Sequence changes in a two-helix minibinder against pseudoazurin

The target is pseudoazurin, a small copper protein that carries electrons in bacteria, and the binder is a 64-residue minibinder that meets it with two helices. All structures and binding outcomes described here are computed by a model; none has been measured.

Target sequence: MYKLVSAMTLALFSLSVSAAEHQVKMVNNGKDGMMSFEPTFLKAEKGDTVKFIKTDAAHNSASVLVPAGAKEWKGKMDEEIVVSLTQDGVYVYVCDPHKTMGMAGVIQVGKPTNLDAAKAEADKLSKSFVMNKDRLTKALAQVK

Starting design: SKELEERIEKLREQYEEMQEGHRKKIRSEEGLSEEQRALYREMYRMFREEFRKLRRKRREEEEQ

Modelled complex:
Amino acid sequence: MYKLVSAMTLALFSLSVSAAEHQVKMVNNGKDGMMSFEPTFLKAEKGDTVKFIKTDAAHNSASVLVPAGAKEWKGKMDEEIVVSLTQDGVYVYVCDPHKTMGMAGVIQVGKPTNLDAAKAEADKLSKSFVMNKDRLTKALAQVK
Amino acid sequence: SKELEERIEKLREQYEEMQEGHRKKIRSEEGLSEEQRALYREMYRMFREEFRKLRRKRREEEEQ
């Protein structure tokens, strides 16, 4: 008479830790109007990346304000630059040749640790805009 | 499509706002610098091109 020994198998569920890859289109005319990054406001988490997509020609992405510890970026014309989002906070960026047309965007990563500085930078930038003057203010209003 | 018509309408509204800003600057005591004149010429060209693209896309949708 043999007793069967039941081996208790511990099922380990693999927790998949995946950083999201976001895409931001650089367009002449999009949902947010002429000379836009689409989306204009992006919510992301620390560890995510953003790829800037050349949907239309003659644009770049260049940071104007990043949170402390984050790396500034400046893409070449028509470059689909990939940006690593390594710090919580608010990121403000522009298309260099179309800055005065209000071609600008906002990324929030996690907690908005530098929101007051981002608002001040957005106000400064917006004074030079001849078009899309309220774009950055509207984007920053989405920061929670 | 409804989305295409909305984009054309938004483009028209944006164009009218740009035109109004331009006229106000022309009438101001400061007027326009050469850089500002060049900027507005480029903006008018960009709007003209985008209207052409969207109207073409609308015609193509109507032909299907």
């Amino acid at each position: 008479m043999y007793k069967l020994v039941s081996a208790m198998t511990l099922a380990l569920f693999s927790l998949s830790v995946s950083a999201a890859e976001h895409q931001v289109k650089m367009v002449n005319n999009g949902k947010d109007g002429m000379m836009s990054f689409e989306p204009t406001f992006l919510k992301a988490e620390k560890g995510d990346t953003v790829k800037f997509i050349k949907t239309d020609a003659a644009h770049n992405s260049a940071s104007v304000l990043v949170p402390a510890g984050a790396k500034e970026w400046k893409g070449k014309m028509d470059e689909e630059i990939v940006v690593s989002l390594t710090q919580d906070g608010v990121y403000v960026y522009v298309c260099d040749p179309h800055k005065t047309m209000g071609m600008a965007g906002v990324i929030q990563v996690g907690k908005p640790t530098n929101l007051d500085a981002a608002k001040a930078e957005a106000d400064k930038l917006s004074k030079s805009f001849v078009m899309n003057k309220d774009r950055l203010t509207k984007a920053l209003a989405q920061v929670k | 499509s409804k989305e295409l018509e909305e984009r054309i309408e938004k483009l028209r509204e944006q164009y009218e706002e740009m035109q109004e800003g331009h006229r106000k600057k022309i009438r101001s005591e400061e007027g326009l610098s050469e850089e500002q004149r060049a900027l507005y010429r480029e903006m008018y060209r960009m709007f003209r091109e985008e209207f052409r693209k969207l109207r073409r896309k609308r015609r193509e949708e109507e032909e299907q």

The starting design lays helix 1 and helix 2 across a patch of the target built mostly from loops, N28 to M35, P97 and H98, and V130 to K133, with a short helical stretch at T100 and M101. The patch mixes exposed methionines (M34, M35, M101, M131) and V130 with polar asparagines and backbone groups. From helix 1 of the binder, R7 hydrogen-bonds to the backbone of target N29, K10 lies against D32, and L11 covers M34. Q14 rests on G33 and M34 while hydrogen-bonding to the backbone of M34 and to N132. From helix 2, L39, E42, M43 and M46 gather around M101, with L39 and M43 also reaching V130, M43 reaching M131, and M46 reaching M35 and H98. F47 covers M34 and M131, and E50 sits against N29 and M34. This design is the first running best.

The first mutant combines Q to Y at position 14 with E to W at position 50, and it is predicted to bind far more weakly than the starting design, which stays the running best. In the running best, binder Q14 holds the backbone of target M34 and the side chain of N132, while E50 lies against N29 and M34. The model does not settle on a trustworthy placement for either new aromatic residue, so the replacement contacts are unknown. Both side chains are much bulkier than those they replace, and crowding is a possible reason, but the pair cannot be separated here.

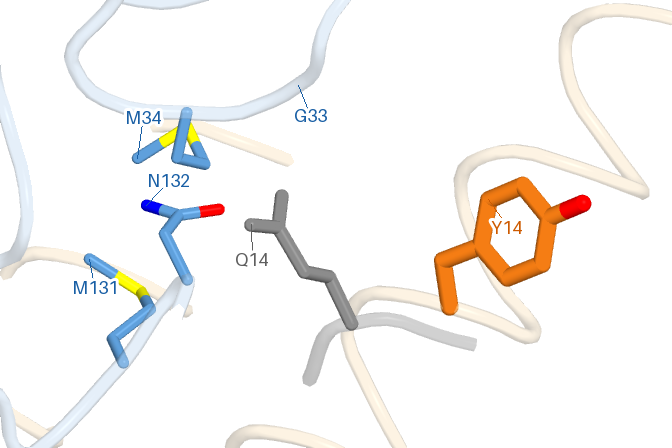
Q to Y at position 14, laid onto the earlier design's pose, with the old side chain in gray, the new one in orange and target residues G33, M34, M131 and N132 in blue. Throughout, dashed lines are the polar contacts of just the one model drawn; some don't hold up in repeat predictions, and the text doesn't count them.

The next mutant carries Q to T at position 14 alone. This mutation is predicted to diminish binding greatly, and the running best does not change. Glutamine at this place on helix 1 touches target G33 and M34 and makes two hydrogen bonds, to the backbone of M34 and to N132. Threonine keeps only a light brush with M131 and N132, and binder M43 also loses its contact with M131. Threonine is polar too, so the likely problem is its size: it is probably too short to replace what glutamine does.

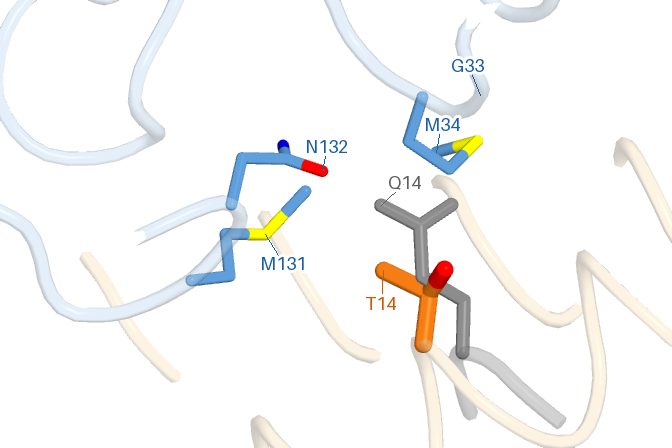
Q to T at position 14, with target residues G33, M34, M131 and N132.

Y to Q at position 40 gives a mutant that is predicted to bind more weakly than the running best, so the tyrosine is kept. Y40, on helix 2, only grazes target V130, and Q40 has no lasting contact with the target at all. Around it the contacts shift both ways. Binder E17 gains a hydrogen bond to the backbone of N132, and both E17 and Q14 come to rest on M131, while R7 loses its bond to the backbone of N29, L39 leaves V130 and M46 leaves M101. A plausible reason is that a polar side chain has little to offer beside nonpolar V130.

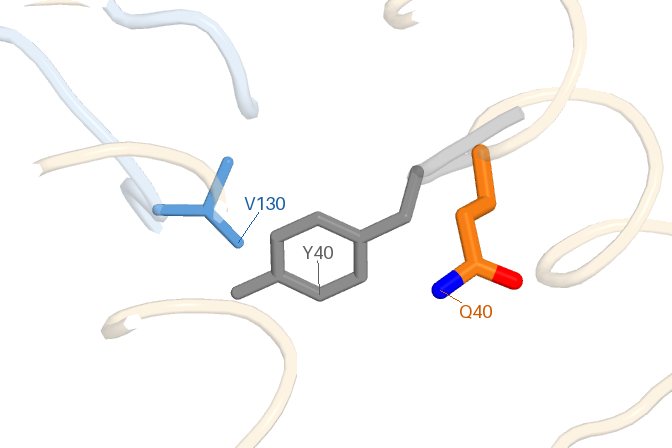
Y to Q at position 40, with target residue V130.

Another mutant pairs Q to L at position 14 with M to I at position 46, and its predicted binding is far weaker; the running best stands. L14 makes only slight contact with target G33 and M34, and the hydrogen bonds of Q14 are gone. I46 still sits against M35 and M101 and picks up N28, but gives up H98. Elsewhere, binder E50 gains a hydrogen bond to N28 yet comes near the like-charged D56, K53 forms a salt bridge with D56, and R7 loses the backbone of N29. Leucine cannot form side-chain hydrogen bonds, which probably costs something at position 14, though the share owed to position 46 is unknown.

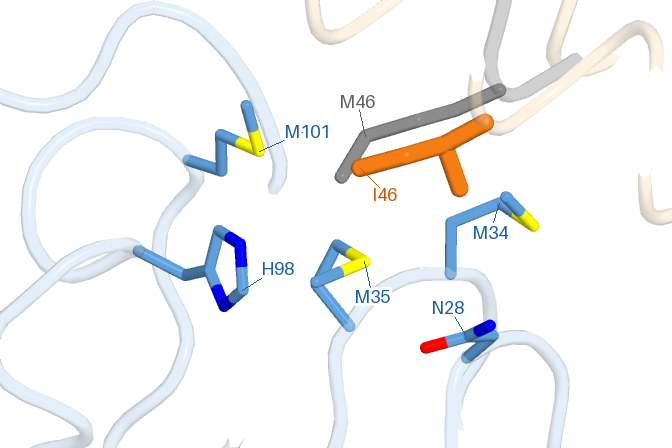
M to I at position 46, with target residues N28, M34, M35, H98 and M101.

With L to A at position 39 and E to Q at position 50 together, the mutant is predicted to bind more weakly than the running best and is not carried forward. A39 swaps the leucine's contacts with target M101 and V130 for contacts with T100 and M101, while Q50 keeps the same neighbors as E50, N29 and M34. Binder M18, E35 and Q36 gain contacts with M131, T100 and V130 respectively, but R7 loses its bond to the backbone of N29, M43 leaves V130 and M46 leaves M101. The smaller nonpolar surface of alanine may contribute, but this mutant does not show which mutation matters more.

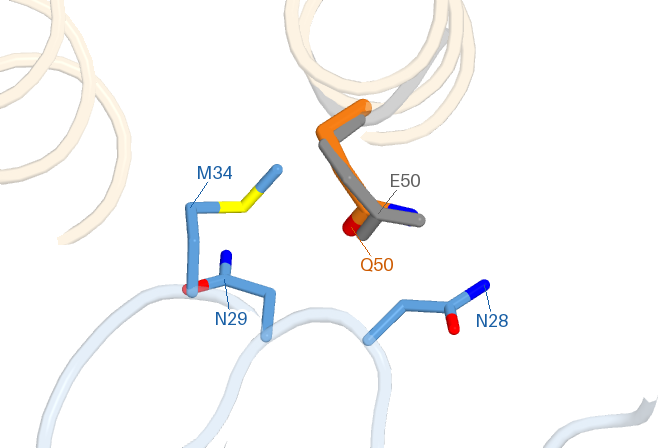
E to Q at position 50, with target residues N28, N29 and M34.

M to W at position 43 is predicted to diminish binding by a large margin, leaving the running best in place. M43 sits mid-interface on helix 2, against target M101, V130 and M131. W43 holds on to M101 and V130 but loses M131. Its binder neighbors suffer as well: L39 leaves both M101 and V130, and M46 leaves M101, while Q14 gains M131. Tryptophan is nonpolar enough for this setting, so its bulk, pushing neighboring contacts aside, is the likelier difficulty.

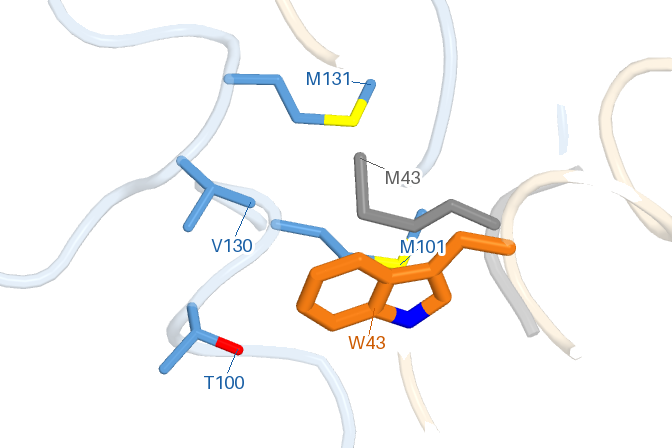
M to W at position 43, with target residues T100, M101, V130 and M131.

L to N at position 39 yields a mutant predicted to bind far more weakly, and the running best remains as it was. Leucine here covers target M101 and V130. Asparagine finds no stable contact with the target, and binder M43 loses M131 too. A short polar side chain is probably a poor partner for this nonpolar pair.

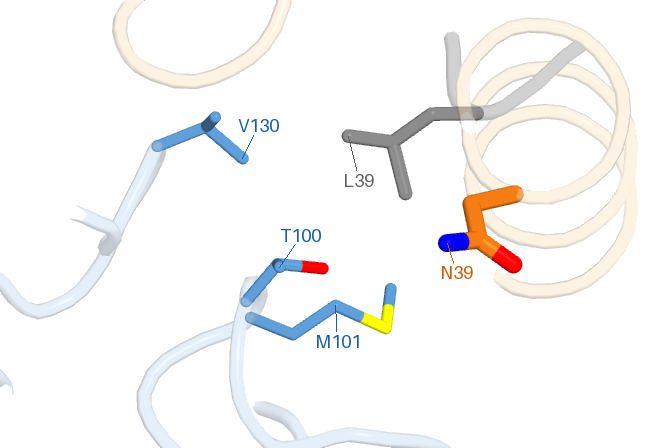
L to N at position 39, with target residues T100, M101 and V130.

The mutant with E to D at position 42 and E to M at position 50 is also predicted to bind far more weakly, so neither mutation is kept. In the running best, E42 rests on target M101 and E50 on N29 and M34. The model gives no dependable position for D42 or M50, which means the contacts cannot explain the result. Nor can the two mutations be told apart, one shortening an acid and the other removing a charge.

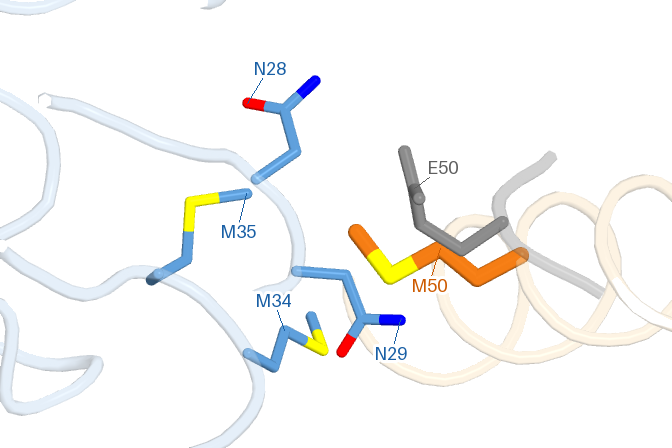
E to M at position 50, with target residues N28, N29, M34 and M35.

E to Y at position 50, made on its own, is predicted to bind far more weakly than the running best, which is retained. The lost residue is the glutamate lying against target N29 and M34. Where Y50 would go is not predicted with any confidence, so there are no new contacts to compare. The tyrosine is larger and uncharged, and either difference could be at fault.

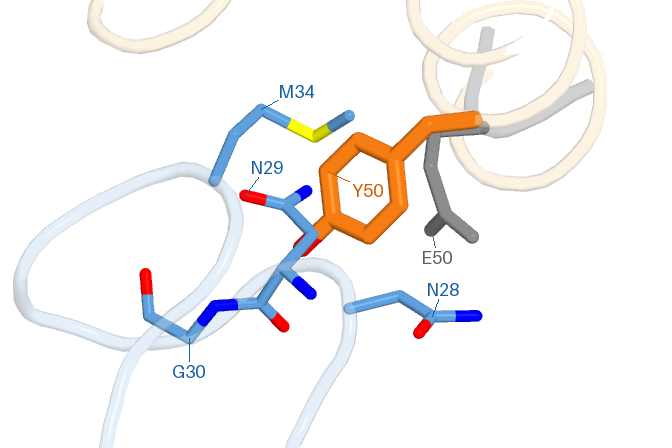
E to Y at position 50, laid onto the earlier design's pose, with target residues N28, N29, G30 and M34.

K to Q at position 10 and Y to F at position 40 come together in the next mutant, which is predicted to bind more tightly and becomes the running best. Q10 makes only faint contact with target K31, D32 and G33, where K10 lay against D32. F40 settles on M101 and V130, where Y40 merely grazed V130. Binder E17 now rests on M131 and hydrogen-bonds to the backbone of N132, and M18 also reaches M131; in exchange, R7 loses the backbone of N29, and L39 and M43 leave V130. Removing a positive charge near K31 may help, as may the less polar ring at position 40, but the gain belongs to the pair.

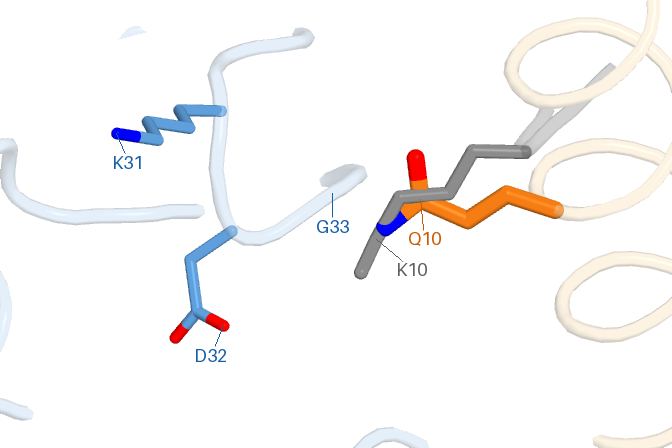
K to Q at position 10, with target residues K31, D32 and G33.

On this new background, L to R at position 39 is predicted to diminish binding, and the running best is unchanged. L39 now rests on target M101 alone. R39 turns to P97 instead, touching it and hydrogen-bonding to its backbone. The new bond evidently does not make up for the change in the model's estimate, perhaps because a charged side chain is a poor substitute for leucine beside M101.

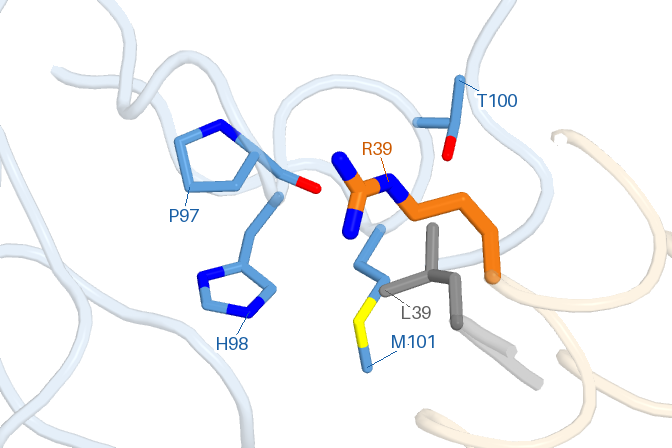
L to R at position 39, with target residues P97, H98, T100 and M101.

F to A at position 40 leaves predicted binding about level with the running best, and the phenylalanine stays. A40 has no steady contact with the target, so the touches on M101 and V130 disappear. Binder E42 also loses a hydrogen bond to H98, while H22 gains contact with V130. The contacts alone would suggest a loss, and they do not explain the near tie. The result does suggest that the phenylalanine ring contributes little by itself.

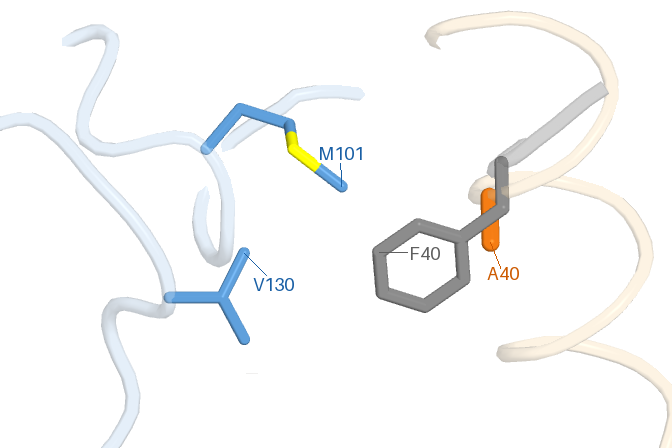
F to A at position 40, with target residues M101 and V130.

A mutant with E to Y at position 17 and E to F at position 50 is predicted to bind far more weakly than the running best, and both glutamates are kept. E17, on helix 1, touches target M131 and hydrogen-bonds to the backbone of N132; E50 now hydrogen-bonds to N29 as well as lying against N29 and M34. Neither aromatic replacement receives a reliable placement. Both mutations remove a charge and add bulk, and the separate effects remain unresolved.

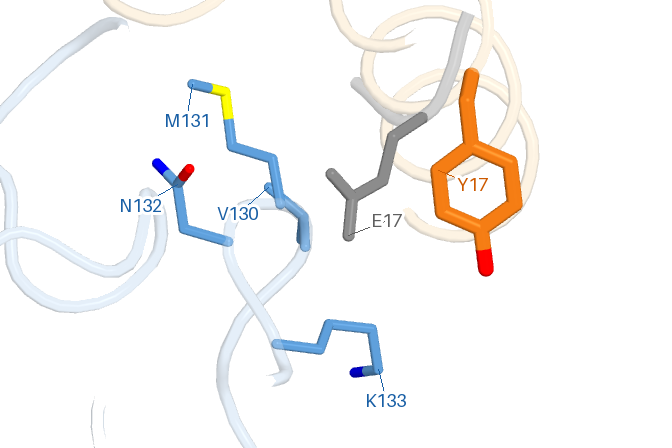
E to Y at position 17, laid onto the earlier design's pose, with target residues V130, M131, N132 and K133.

G to T at position 21 is predicted to weaken binding relative to the running best, which holds its place. G21, on helix 1, has only a marginal touch on target V130, and T21 does no better. The difference lies nearby: binder E17 loses both M131 and its hydrogen bond to the backbone of N132, and M18 loses M131. L39 and M43 regain V130 and E42 regains M101, apparently without compensating. The extra size of threonine may disturb how helix 1 sits.

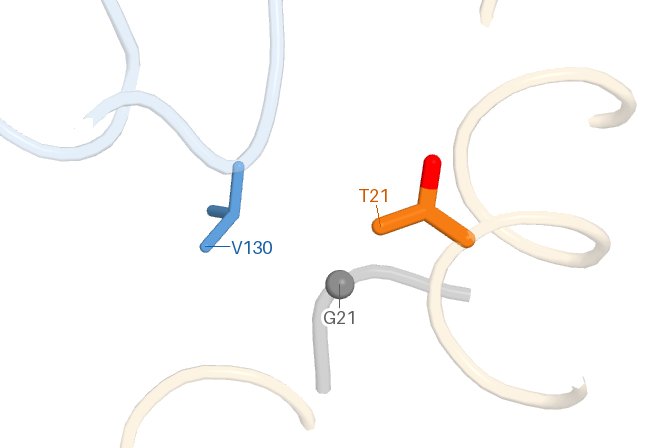
G to T at position 21, with target residue V130.

Q to D at position 14 joins M to T at position 46 in a mutant predicted to bind far more weakly, so the running best carries on. Q14 still holds the backbone of target M34 and the side chain of N132 in the running best, and M46 rests on N28 and M35. The model cannot place D14 or T46 with confidence. Aspartate is shorter than glutamine and charged, which may make it a poor replacement, but this mutant alone cannot assign the loss.

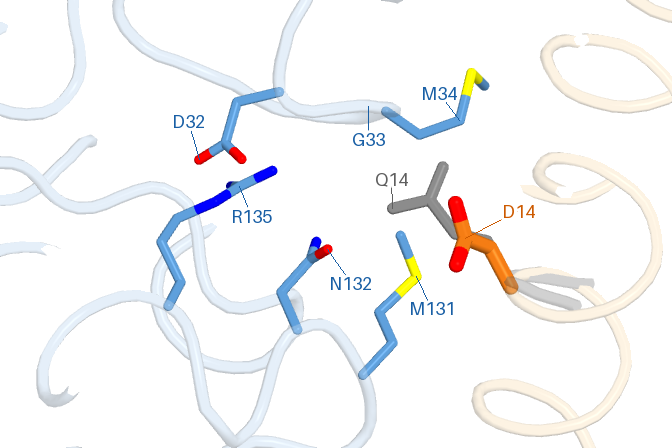
Q to D at position 14, laid onto the earlier design's pose, with target residues D32, G33, M34, M131, N132 and R135.

L to A at position 39, this time alone, is predicted to diminish binding strongly, and the leucine is retained. Where L39 rests on target M101, A39 makes only passing contact with T100 and M101. No other contact changes are seen, so the loss of nonpolar surface at this one position is the simplest inference.

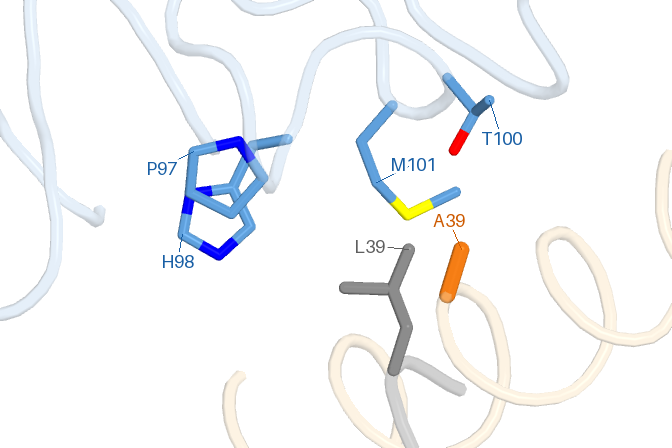
L to A at position 39, with target residues P97, H98, T100 and M101.

M to F at position 18 is predicted to boost binding, and this mutant becomes the running best. M18, on helix 1, touches only target M131. F18 reaches M101 and V130 as well as M131. A larger, aromatic, nonpolar side chain probably suits this cluster because it covers more of it.

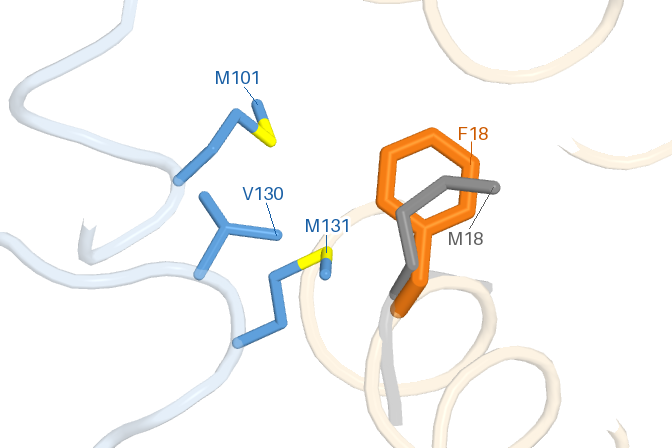
M to F at position 18, with target residues M101, V130 and M131.

M to T at position 46, now without a partner mutation, is predicted to bind more tightly than the running best and takes its place. T46 keeps the methionine's contacts with target N28 and M35 and adds M34. Binder Q14 gains M131 and E42 gains H98, although E50 gives up its hydrogen bond to N29. A smaller, partly polar side chain may fit better between polar N28 and the methionines.

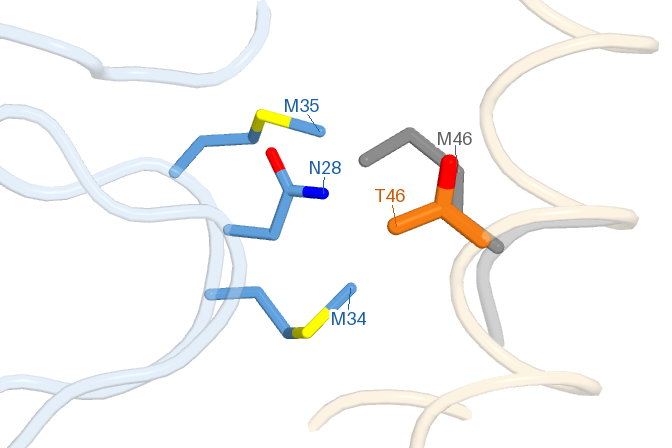
M to T at position 46, with target residues N28, M34 and M35.

That mutant is the best design overall. It differs from the starting design by K to Q at position 10, M to F at position 18, Y to F at position 40 and M to T at position 46, and it is predicted to bind far more tightly than the start, with a confidently modelled interface.

Final design: SKELEERIEQLREQYEEFQEGHRKKIRSEEGLSEEQRALFREMYRTFREEFRKLRRKRREEEEQ

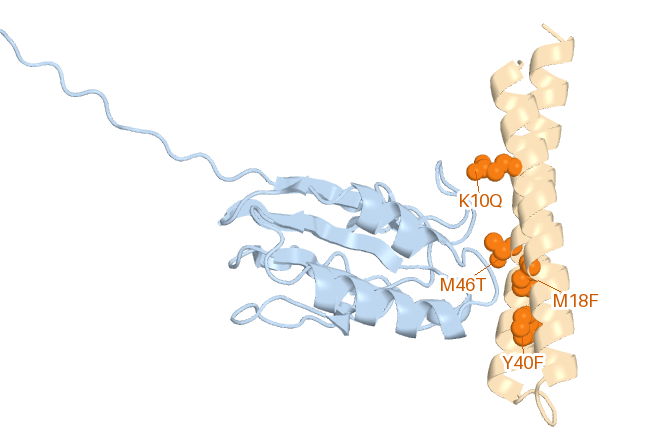
The whole final complex, with the target in pale blue, the binder in pale orange and the side chains that differ from the start shown as orange spheres.

Taken together, the predictions favor a binder that covers the target's methionines with nonpolar side chains while keeping polar ones where the loops offer hydrogen bonds. Position 39 is the clearest case. Leucine against M101 is preferred there, and alanine, asparagine and arginine are each predicted to cost binding when tested alone. Position 18 favors a large aromatic side chain over M101 and M131. Position 43 favors methionine over the bulkier tryptophan, so a nonpolar site does not always welcome more size.

Position 14 favors glutamine, which in the final model bonds to the backbone of M34 and to N132. Threonine alone is predicted to be much worse; tyrosine, leucine and aspartate also appear in much weaker mutants, but always with a second mutation. Position 50 favors glutamate beside N29 and M34. Tyrosine fails there by itself in the predictions, while the evidence against tryptophan, phenylalanine, methionine and glutamine is shared with other positions. Position 46 favors threonine near N28, M34 and M35. Its poor showing beside aspartate at position 14 hints that the aspartate was the burden, though the backgrounds differ.

Other lessons are softer. Glutamine at position 10 and phenylalanine at position 40 improve the prediction as a pair, and in the final model Q10 hydrogen-bonds to the backbone of K31. Because alanine at position 40 scores about as well as phenylalanine, that ring looks optional, whereas glutamine there, tried on the starting design, looks unfavorable. Glycine at position 21 is better left small. Glutamates at positions 17 and 42 make useful-looking contacts with N132 and H98, but they were changed only alongside position 50, and L11 and F47, which cover M34, were never varied. What the predictions advise against most plainly is shrinking or adding polarity at position 39, shortening position 14, and placing bulky aromatics at positions 43 and 50.